# Fitting a minibinder to a MaoC-like protein

A phenylalanine sits on one of the target's helices, with a methionine and an arginine on neighboring turns and the edge of a β-strand alongside. This site belongs to a MaoC-like domain-containing protein from Gammaproteobacteria, and a 91-residue minibinder was modelled against it. All structures and binding effects here are a model's predictions, plausible but unmeasured.

Target sequence: MAPNKPRLEQAVTLSQQDFDRFAEISGDHNPIHVDPQYASVTRFGATVSHGMLLFSHLRALIARSWPGATLSMQELMFPAPAYADEALTVIVEARQPDDLFTTRVVKADGSVCLEGRARIHIAEENTP

Starting binder: EELIEFEEVDGISRARISKKGLEKLKKKWKKYKKSPDFFEEGNILRFDEEEGLVIEKKGKKKLKKEDVLSASFLFLLTYEKSDEVFYEIIR

Folding the sequences together gives this model.
Amino acid sequence: MAPNKPRLEQAVTLSQQDFDRFAEISGDHNPIHVDPQYASVTRFGATVSHGMLLFSHLRALIARSWPGATLSMQELMFPAPAYADEALTVIVEARQPDDLFTTRVVKADGSVCLEGRARIHIAEENTP
Amino acid sequence: EELIEFEEVDGISRARISKKGLEKLKKKWKKYKKSPDFFEEGNILRFDEEEGLVIEKKGKKKLKKEDVLSASFLFLLTYEKSDEVFYEIIR
Repeated sequence: MAPNKPRLEQAVTLSQQDFDRFAEISGDHNPIHVDPQYASVTRFGATVSHGMLLFSHLRALIARSWPGATLSMQELMFPAPAYADEALTVIVEARQPDDLFTTRVVKADGSVCLEGRARIHIAEENTP
Repeated sequence: EELIEFEEVDGISRARISKKGLEKLKKKWKKYKKSPDFFEEGNILRFDEEEGLVIEKKGKKKLKKEDVLSASFLFLLTYEKSDEVFYEIIR
């Protein structure tokens, strides 16, 4: 058991160019993400990140921080939008049982853009 | 042959894709640039390697098949191929 809970944290700022790149990679060209004119007249008022773009940064943080780790479960919710050029923090934090983690992406003001849980099986060398 | 099971439960629109259904979906994935998909607010996606994928939408709007397919493709791309997506986004 690890008396200190593992916690990963990474600052991220996404640009409109990042949204456009993710649209190309994913094939998700919903205009709410890539068309500022379209987005400007929605309730959001500006383009917003794909939810999966946020998850991609979370997923990458896990892979980079715990090489060889595998996931068996992921839950995702997207309570609030993330706008271009906002300071975001990607957070992965251990819970109970030891292989369960909360996964979040939060804005500087504390609002949550991505929330969920993951079951992550960390390779033995990297277990805290 | 239905890949996705839809149901309505107490104001929740739910789509389920079994593990077998996800394998079939993966075989079709590379042929399609997907129509826009949106699961930003109110949607919950839950994935378990053994149970498959469930997508839920609360409120008045119901899940549409194309949105479920798009979300499933995007999720699988990100979940399984993080290194490829990671390099394209983070560089």

Each variant was compared with its parent sequence, the best design up to that point. Residues belong to the binder unless labelled as the target's.

## 1. Pro36→Trp/Ile44→Lys/Ser82→Val

Loop residue Pro36 touched target Asn30, Ile44 on strand 3 touched target Met77, and Ser82 on helix 3 touched target Arg59. Introducing these substitutions left predicted binding steady, and the parent stayed. Lys44 formed a salt bridge with target Glu75 and Val82 reached target Ala60, but Leu74 lost some packing, perhaps offsetting the gains.

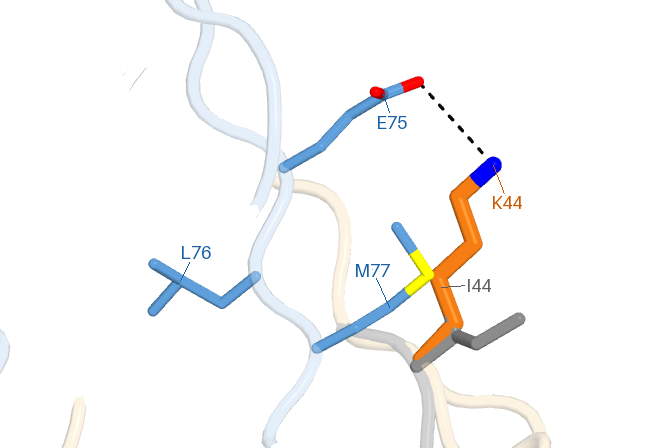
Ile44→Lys, with the old side chain gray, the new one orange, and target Glu75, Leu76 and Met77 blue. These views use one predicted model apiece and draw its polar contacts as dashes; the text goes by what most predictions agree on, which may be fewer bonds.

## 2. Thr78→Ile/Ser82→Pro

Thr78 on helix 2 rested on target Phe55 and Ser56, and Ser82 on target Arg59. The pair of substitutions was predicted to favor binding and was carried forward.

Ile78 kept threonine's contacts and added target Phe22, Met52 and Arg59, while Pro82 added target Ala63. Isoleucine probably suits this largely nonpolar patch, and proline may steady the start of helix 3, though neither was tested alone.

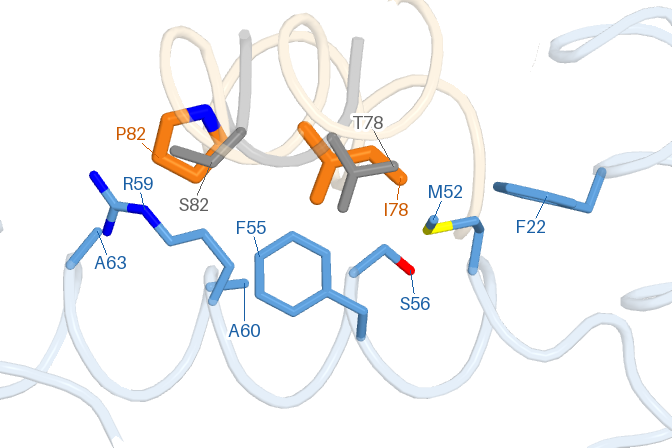
Thr78→Ile/Ser82→Pro with target Phe22, Met52, Phe55, Arg59 and Ala63.

## 3. Lys33→His/Arg46→Leu/Phe86→Asp

Loop residue Lys33 grazed the target around Ser26, Arg46 on strand 3 paired with target Glu75, and Phe86 on helix 3 touched target His57 and Ala60. According to the prediction, this variant bound no differently from the parent. Leu46 gave up a salt bridge while Asp86 made one with target Arg64, possibly an even trade.

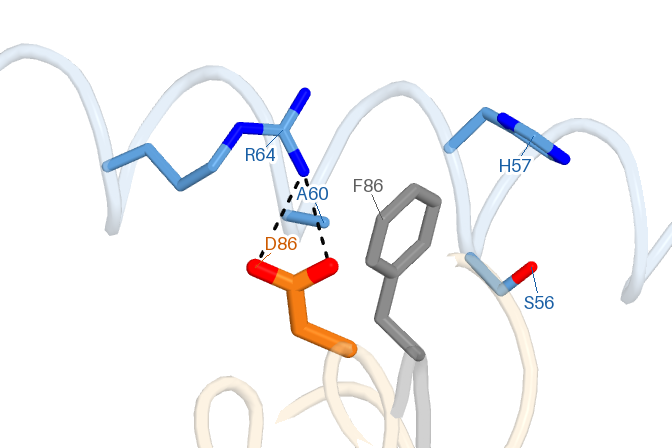
Phe86→Asp with target His57, Ala60 and Arg64.

## 4. Lys33→Thr/Leu45→Gly/Arg46→Tyr

Besides peripheral Lys33 and salt-bridging Arg46, this variant changed Leu45, whose backbone hydrogen-bonded to that of target Leu76. The prediction placed it below the parent. The backbone bond survived, but the Arg46 bridge disappeared and Phe75 and Tyr79 lost packing. Flexible glycine may have loosened the strand, since other variants tolerated losing Arg46.

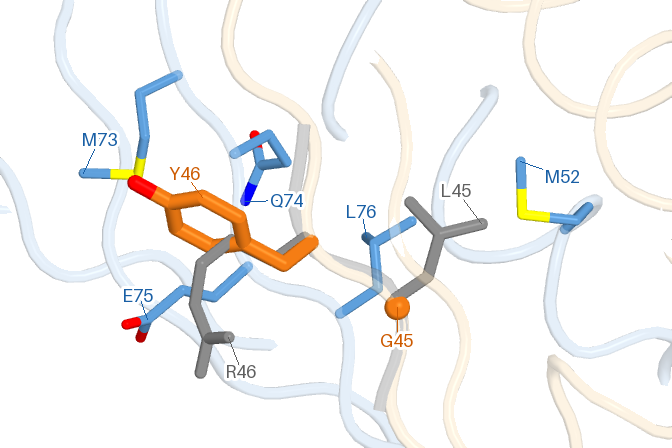
Leu45→Gly/Arg46→Tyr with target Met73, Glu75 and Leu76.

## 5. Lys34→Leu/Phe75→Tyr/Ile89→Trp

Loop residue Lys34 brushed target Asp28. Phe75 on helix 2 nestled among target Met52, Phe55, Gln74 and Leu76, and Ile89 on helix 3 touched target Phe22 and Leu53. One would expect this variant to bind far more weakly than the parent.

The binder shifted, with Tyr75 keeping the same neighbors and Trp89 finding no stable contact. A hydroxyl in a greasy pocket, an oversized tryptophan, or both could be responsible.

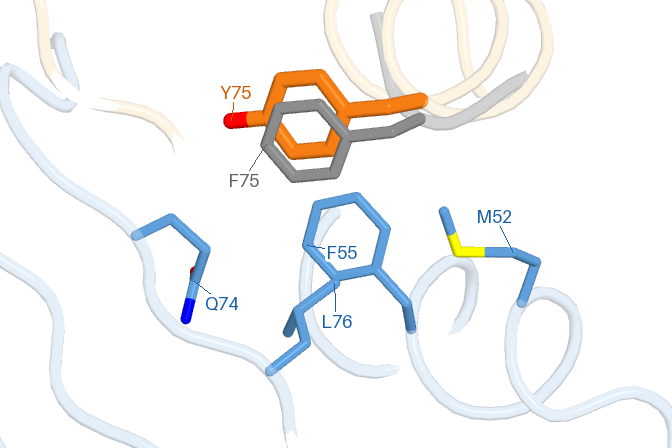
Phe75→Tyr with target Met52, Phe55, Gln74 and Leu76.

## 6. Phe39→Asn/Tyr79→Trp/Pro82→Tyr

Loop residue Phe39 touched target Phe78, and Pro82 touched target Arg59 and Ala63. Tyr79 on helix 2 lay against target Phe55, Leu71 and Gln74, hydrogen-bonding to that leucine's backbone. With these substitutions, modelled binding was looser. Asn39 made only faint contact and Trp79 lost tyrosine's hydrogen bonds. The two larger rings may also have crowded the helices.

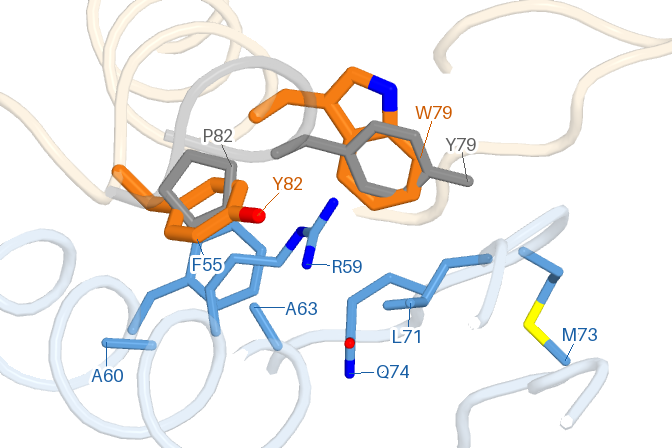
Tyr79→Trp/Pro82→Tyr with target Phe55, Arg59, Ala63 and Leu71.

## 7. Lys33→Ser/Ile78→Asp

Lys33 sat at the rim, whereas Ile78 covered the patch around target Met52 and Phe55. These substitutions strongly disfavored binding in the model. Asp78 hydrogen-bonded to target Ser56 but lost target Phe22, Met52 and Arg59. That bond probably could not repay the cost of stripping water from a charged group.

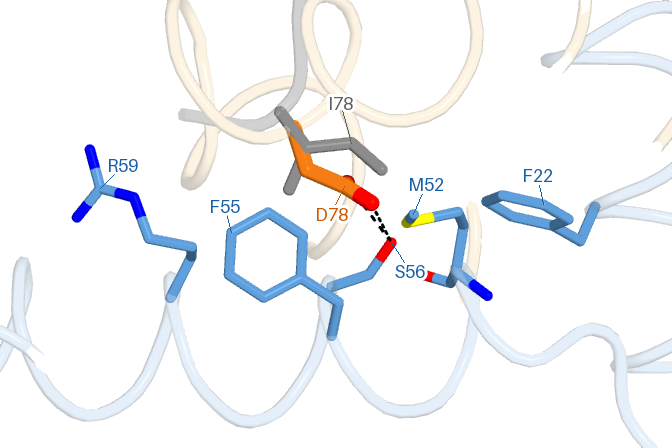
Ile78→Asp with target Phe22, Met52, Phe55 and Ser56.

## 8. Phe75→Lys/Tyr79→Val

Both original rings leaned on target Phe55 and Gln74. According to the prediction, the variant bound far worse than the parent. Lys75 made no lasting contact, and Val79 only skimmed the surface. Leaving the nonpolar pocket around position 75 unfilled was a likely cost.

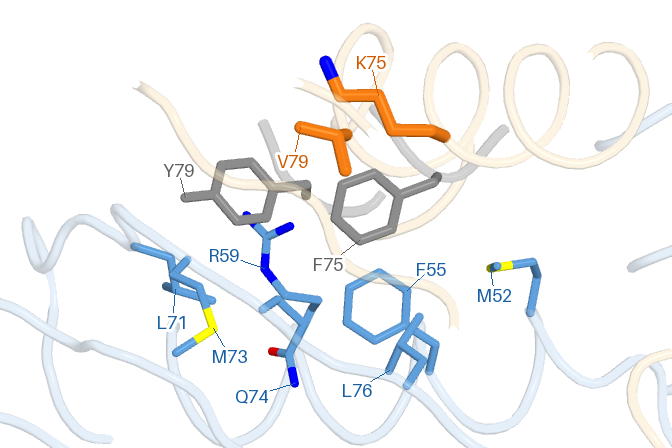
Phe75→Lys/Tyr79→Val with target Met52, Phe55, Leu71 and Gln74.

## 9. Ile44→Thr/Arg46→Phe/Glu88→Lys

Ile44 and Arg46 faced target Met77 and Glu75. Glu88 on helix 3 touched target Ile25 and hydrogen-bonded through its backbone to target Arg21. The model put this variant level with the parent. Thr44 and Lys88 retained the packing, and Phe46 lay across target Met73 and Glu75, suggesting that these positions accept varied chemistry.

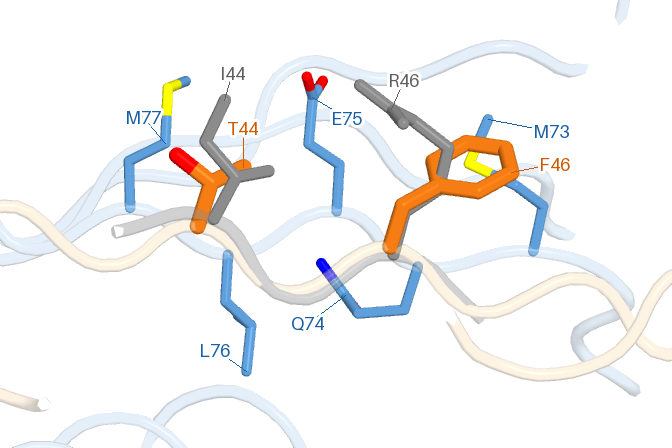
Ile44→Thr/Arg46→Phe with target Met73, Glu75 and Met77.

## 10. Asp48→Glu/Ile78→Gln/Glu88→Gln

Asp48 on strand 3 grazed target Ser72 and Met73, Ile78 filled its nonpolar patch, and Glu88 met target Arg21 and Ile25. This variant was expected to bind more weakly than the parent. Gln78 hydrogen-bonded to the backbone of target Met52 but lost target Phe22 and Arg59. Even uncharged, a polar group seemed a poor replacement for isoleucine.

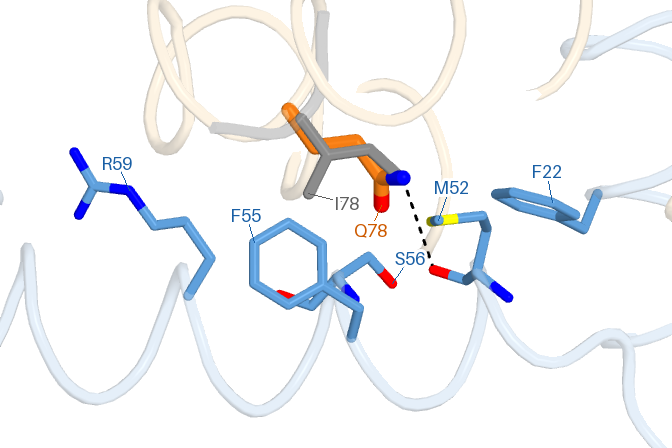
Ile78→Gln with target Phe22, Met52, Phe55 and Arg59.

## 11. Ile44→Val/Phe86→Glu

Ile44 touched target Met77, and Phe86 touched target His57 and Ala60. When both were replaced, computed binding held steady. Val44 kept its partner, while Glu86 traded packing for a salt bridge with target Arg64. As with aspartate, the exchange appeared roughly even.

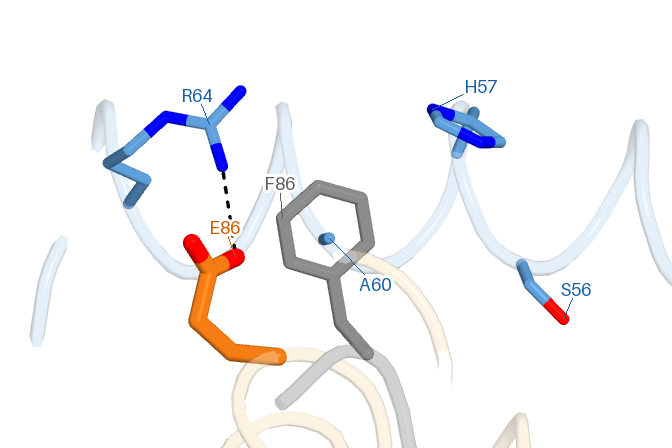
Phe86→Glu with target His57, Ala60 and Arg64.

## 12. Ala71→Phe/Glu88→Gln

Ala71 on helix 2 just reached target Met52, and Glu88 contacted target Arg21 and Ile25. The substitutions had a neutral influence on predicted binding. Phe71 settled against target Met52, and Gln88 stayed on target Ile25 without the backbone hydrogen bond. These effects may have been small or cancelled out.

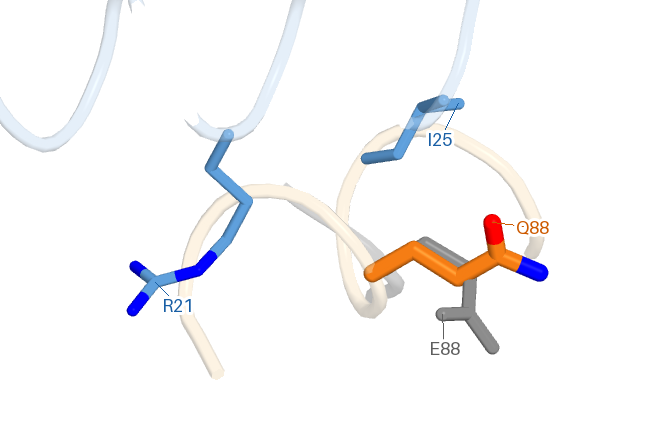
Glu88→Gln with target Arg21 and Ile25.

## 13. Leu45→Phe/Tyr79→Phe/Val85→Ile

Leu45 paired with target Leu76, Tyr79 hydrogen-bonded to target Leu71, and Val85 on helix 3 brushed target Ser56. In the prediction, this variant bound about as well as the parent. Phe45 added contacts with target Met52 and Phe78. Phe79 kept the ring packing without the hydroxyl's bond, suggesting that the bond was dispensable or compensated.

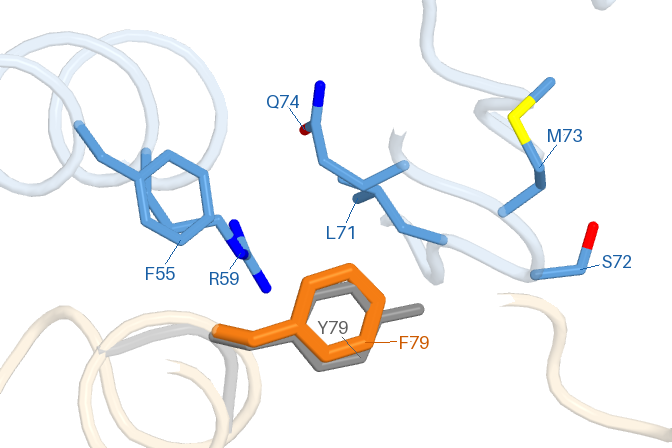
Tyr79→Phe with target Phe55, Leu71 and Gln74.

## 14. Lys34→Gly/Tyr79→Lys/Glu88→Lys

Lys34 grazed target Asp28, Tyr79 lay against target Phe55, Leu71 and Gln74, and Glu88 met target Arg21 and Ile25. The prediction placed this variant above the parent, and it became the new parent sequence.

Lys79 still touched target Leu71 and kept its backbone bond to target Arg59. Gly34 had no stable contact, but nearby Lys31 gained a hydrogen bond to the backbone of target Glu24, and Leu45 and Phe47 added packing along the target strand. Glycine may have let the loop resettle, although no single substitution can be credited.

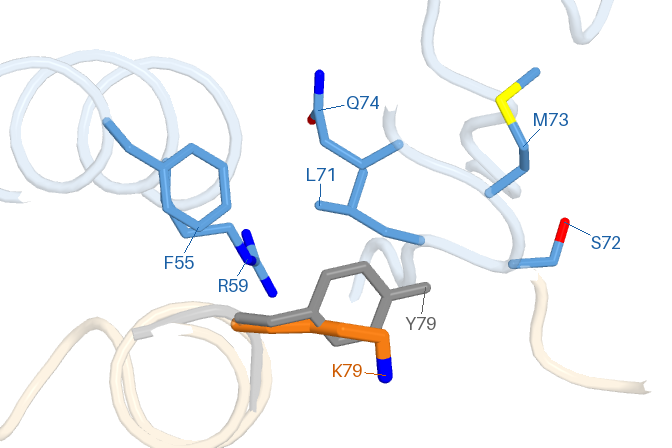
Tyr79→Lys with target Phe55, Arg59 and Leu71.

## 15. Ser18→Thr/Phe39→Leu/Asp83→Leu

Loop residue Ser18 had no regular partner, Phe39 touched target Phe78, and Asp83 on helix 3 skimmed target Ala63. One would expect this variant to bind just as tightly as the parent. Leu39 switched to target Phe44, and Leu83 met target Ala60, Ala63 and Arg64. The contacts do not explain why the extra packing brought no gain.

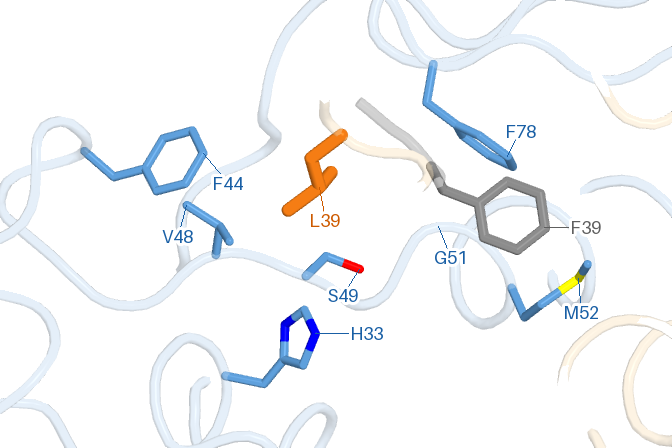
Phe39→Leu with target Phe44 and Phe78.

## 16. Pro82→Glu/Val85→Ile/Arg91→Lys

Pro82 rested on target Arg59 and Ala63, Val85 brushed target Ser56, and terminal Arg91 had no stable contact. Introducing these substitutions made predicted binding far looser. Glu82 formed a salt bridge with target Arg59, but the binder shifted, and Lys31 and Phe47 lost contacts. Replacing proline is the likeliest cause, given that Ile85 was tolerated earlier.

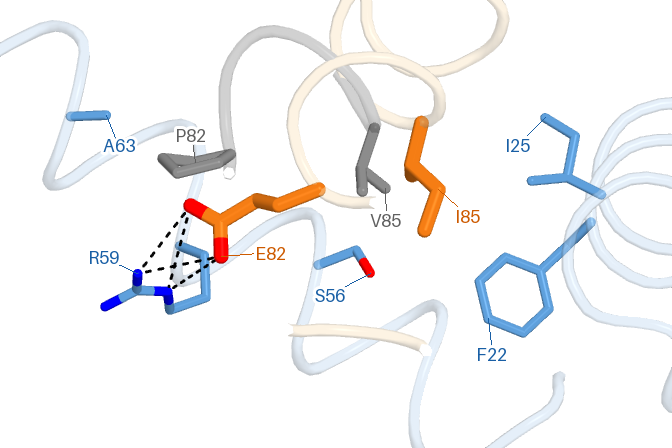
Pro82→Glu/Val85→Ile with target Phe22, Arg59 and Ala63.

## 17. Phe38→Ile/Arg46→Phe/Leu74→Ala

Loop residue Phe38 lacked a steady partner, Arg46 now only grazed target Gln74 and Glu75, and Leu74 on helix 2 touched target Phe22, Ser26 and Met52. Together, the substitutions were neutral for modelled binding. Ala74 kept only target Met52, perhaps compensated by Ile38 reaching target Phe78 and Phe46 covering target Met73 and Glu75.

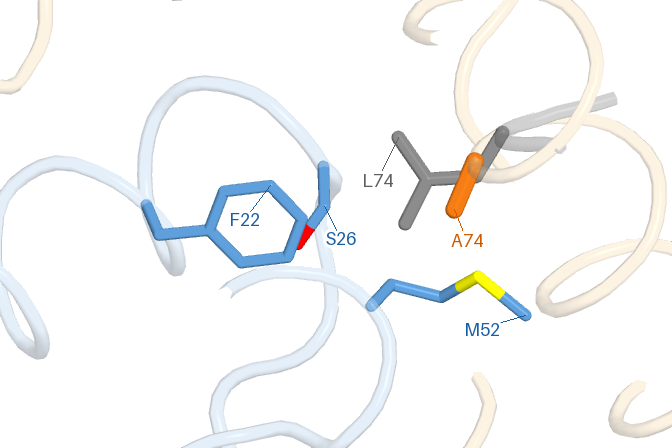
Leu74→Ala with target Phe22, Ser26 and Met52.

## 18. Glu41→Trp/Phe75→Met

Loop residue Glu41 made no lasting contact, while Phe75 occupied the pocket beside target Phe55. According to the prediction, this variant bound far worse than the parent. Trp41 found no partner and Met75 touched the same residues as before, while Lys31 and Phe47 lost contacts. A flexible methionine probably could not reproduce the fit of a flat, rigid ring.

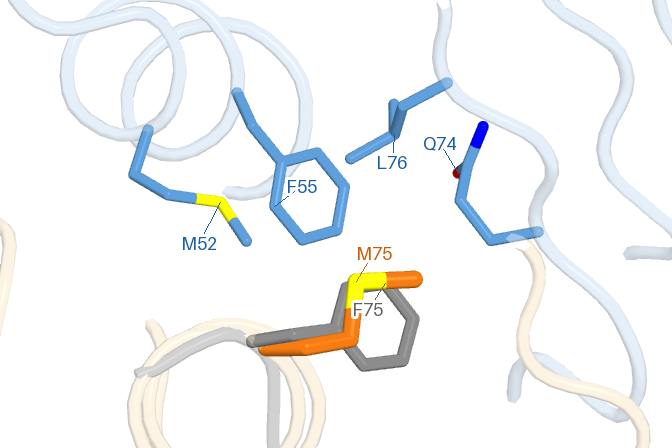
Phe75→Met with target Met52, Phe55, Gln74 and Leu76.

## What this target wants from a binder

The best predicted binder was variant 14, which carried Lys34→Gly/Thr78→Ile/Tyr79→Lys/Ser82→Pro/Glu88→Lys relative to the start and had a confidently modelled interface.

Final binder: EELIEFEEVDGISRARISKKGLEKLKKKWKKYKGSPDFFEEGNILRFDEEEGLVIEKKGKKKLKKEDVLSASFLFLLIKEKPDEVFYKIIR

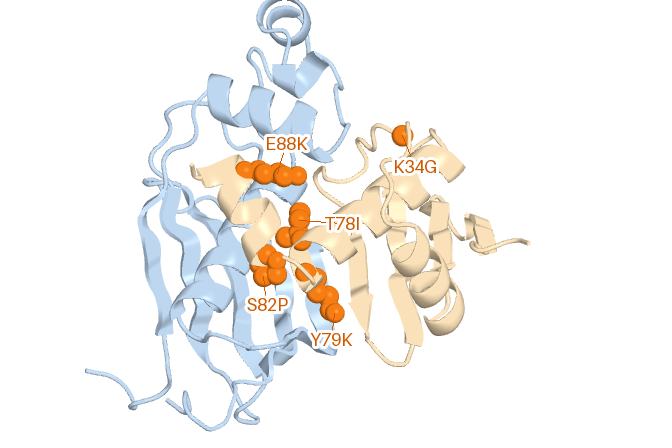
The final complex, with the target pale blue, the binder pale orange, and side chains that differ from the start as orange spheres.

The predictions favor a nonpolar core against target Met52 and Phe55, supplied by the binder's Phe75 and Ile78. Beside it, they favor a strand whose residues 45, 47 and 49 pair through their backbones with target Leu76, Gln74 and Ser72. On helix 3, they favor compact Pro82 against target Arg59 and Ala63, and aliphatic Ile89 against target Phe22 and Leu53. Binder positions 44, 46, 86 and 88 accepted varied side chains, and position 79 did not need a ring.

Because substitutions always came in groups, the cautions are inferences. The predictions argue against replacing Phe75, even with tyrosine or methionine, and against polar residues at 78, glycine at 45, glutamate or tyrosine at 82, and tryptophan at 89. They favor preserving the core's fit over trading it for a new hydrogen bond or salt bridge.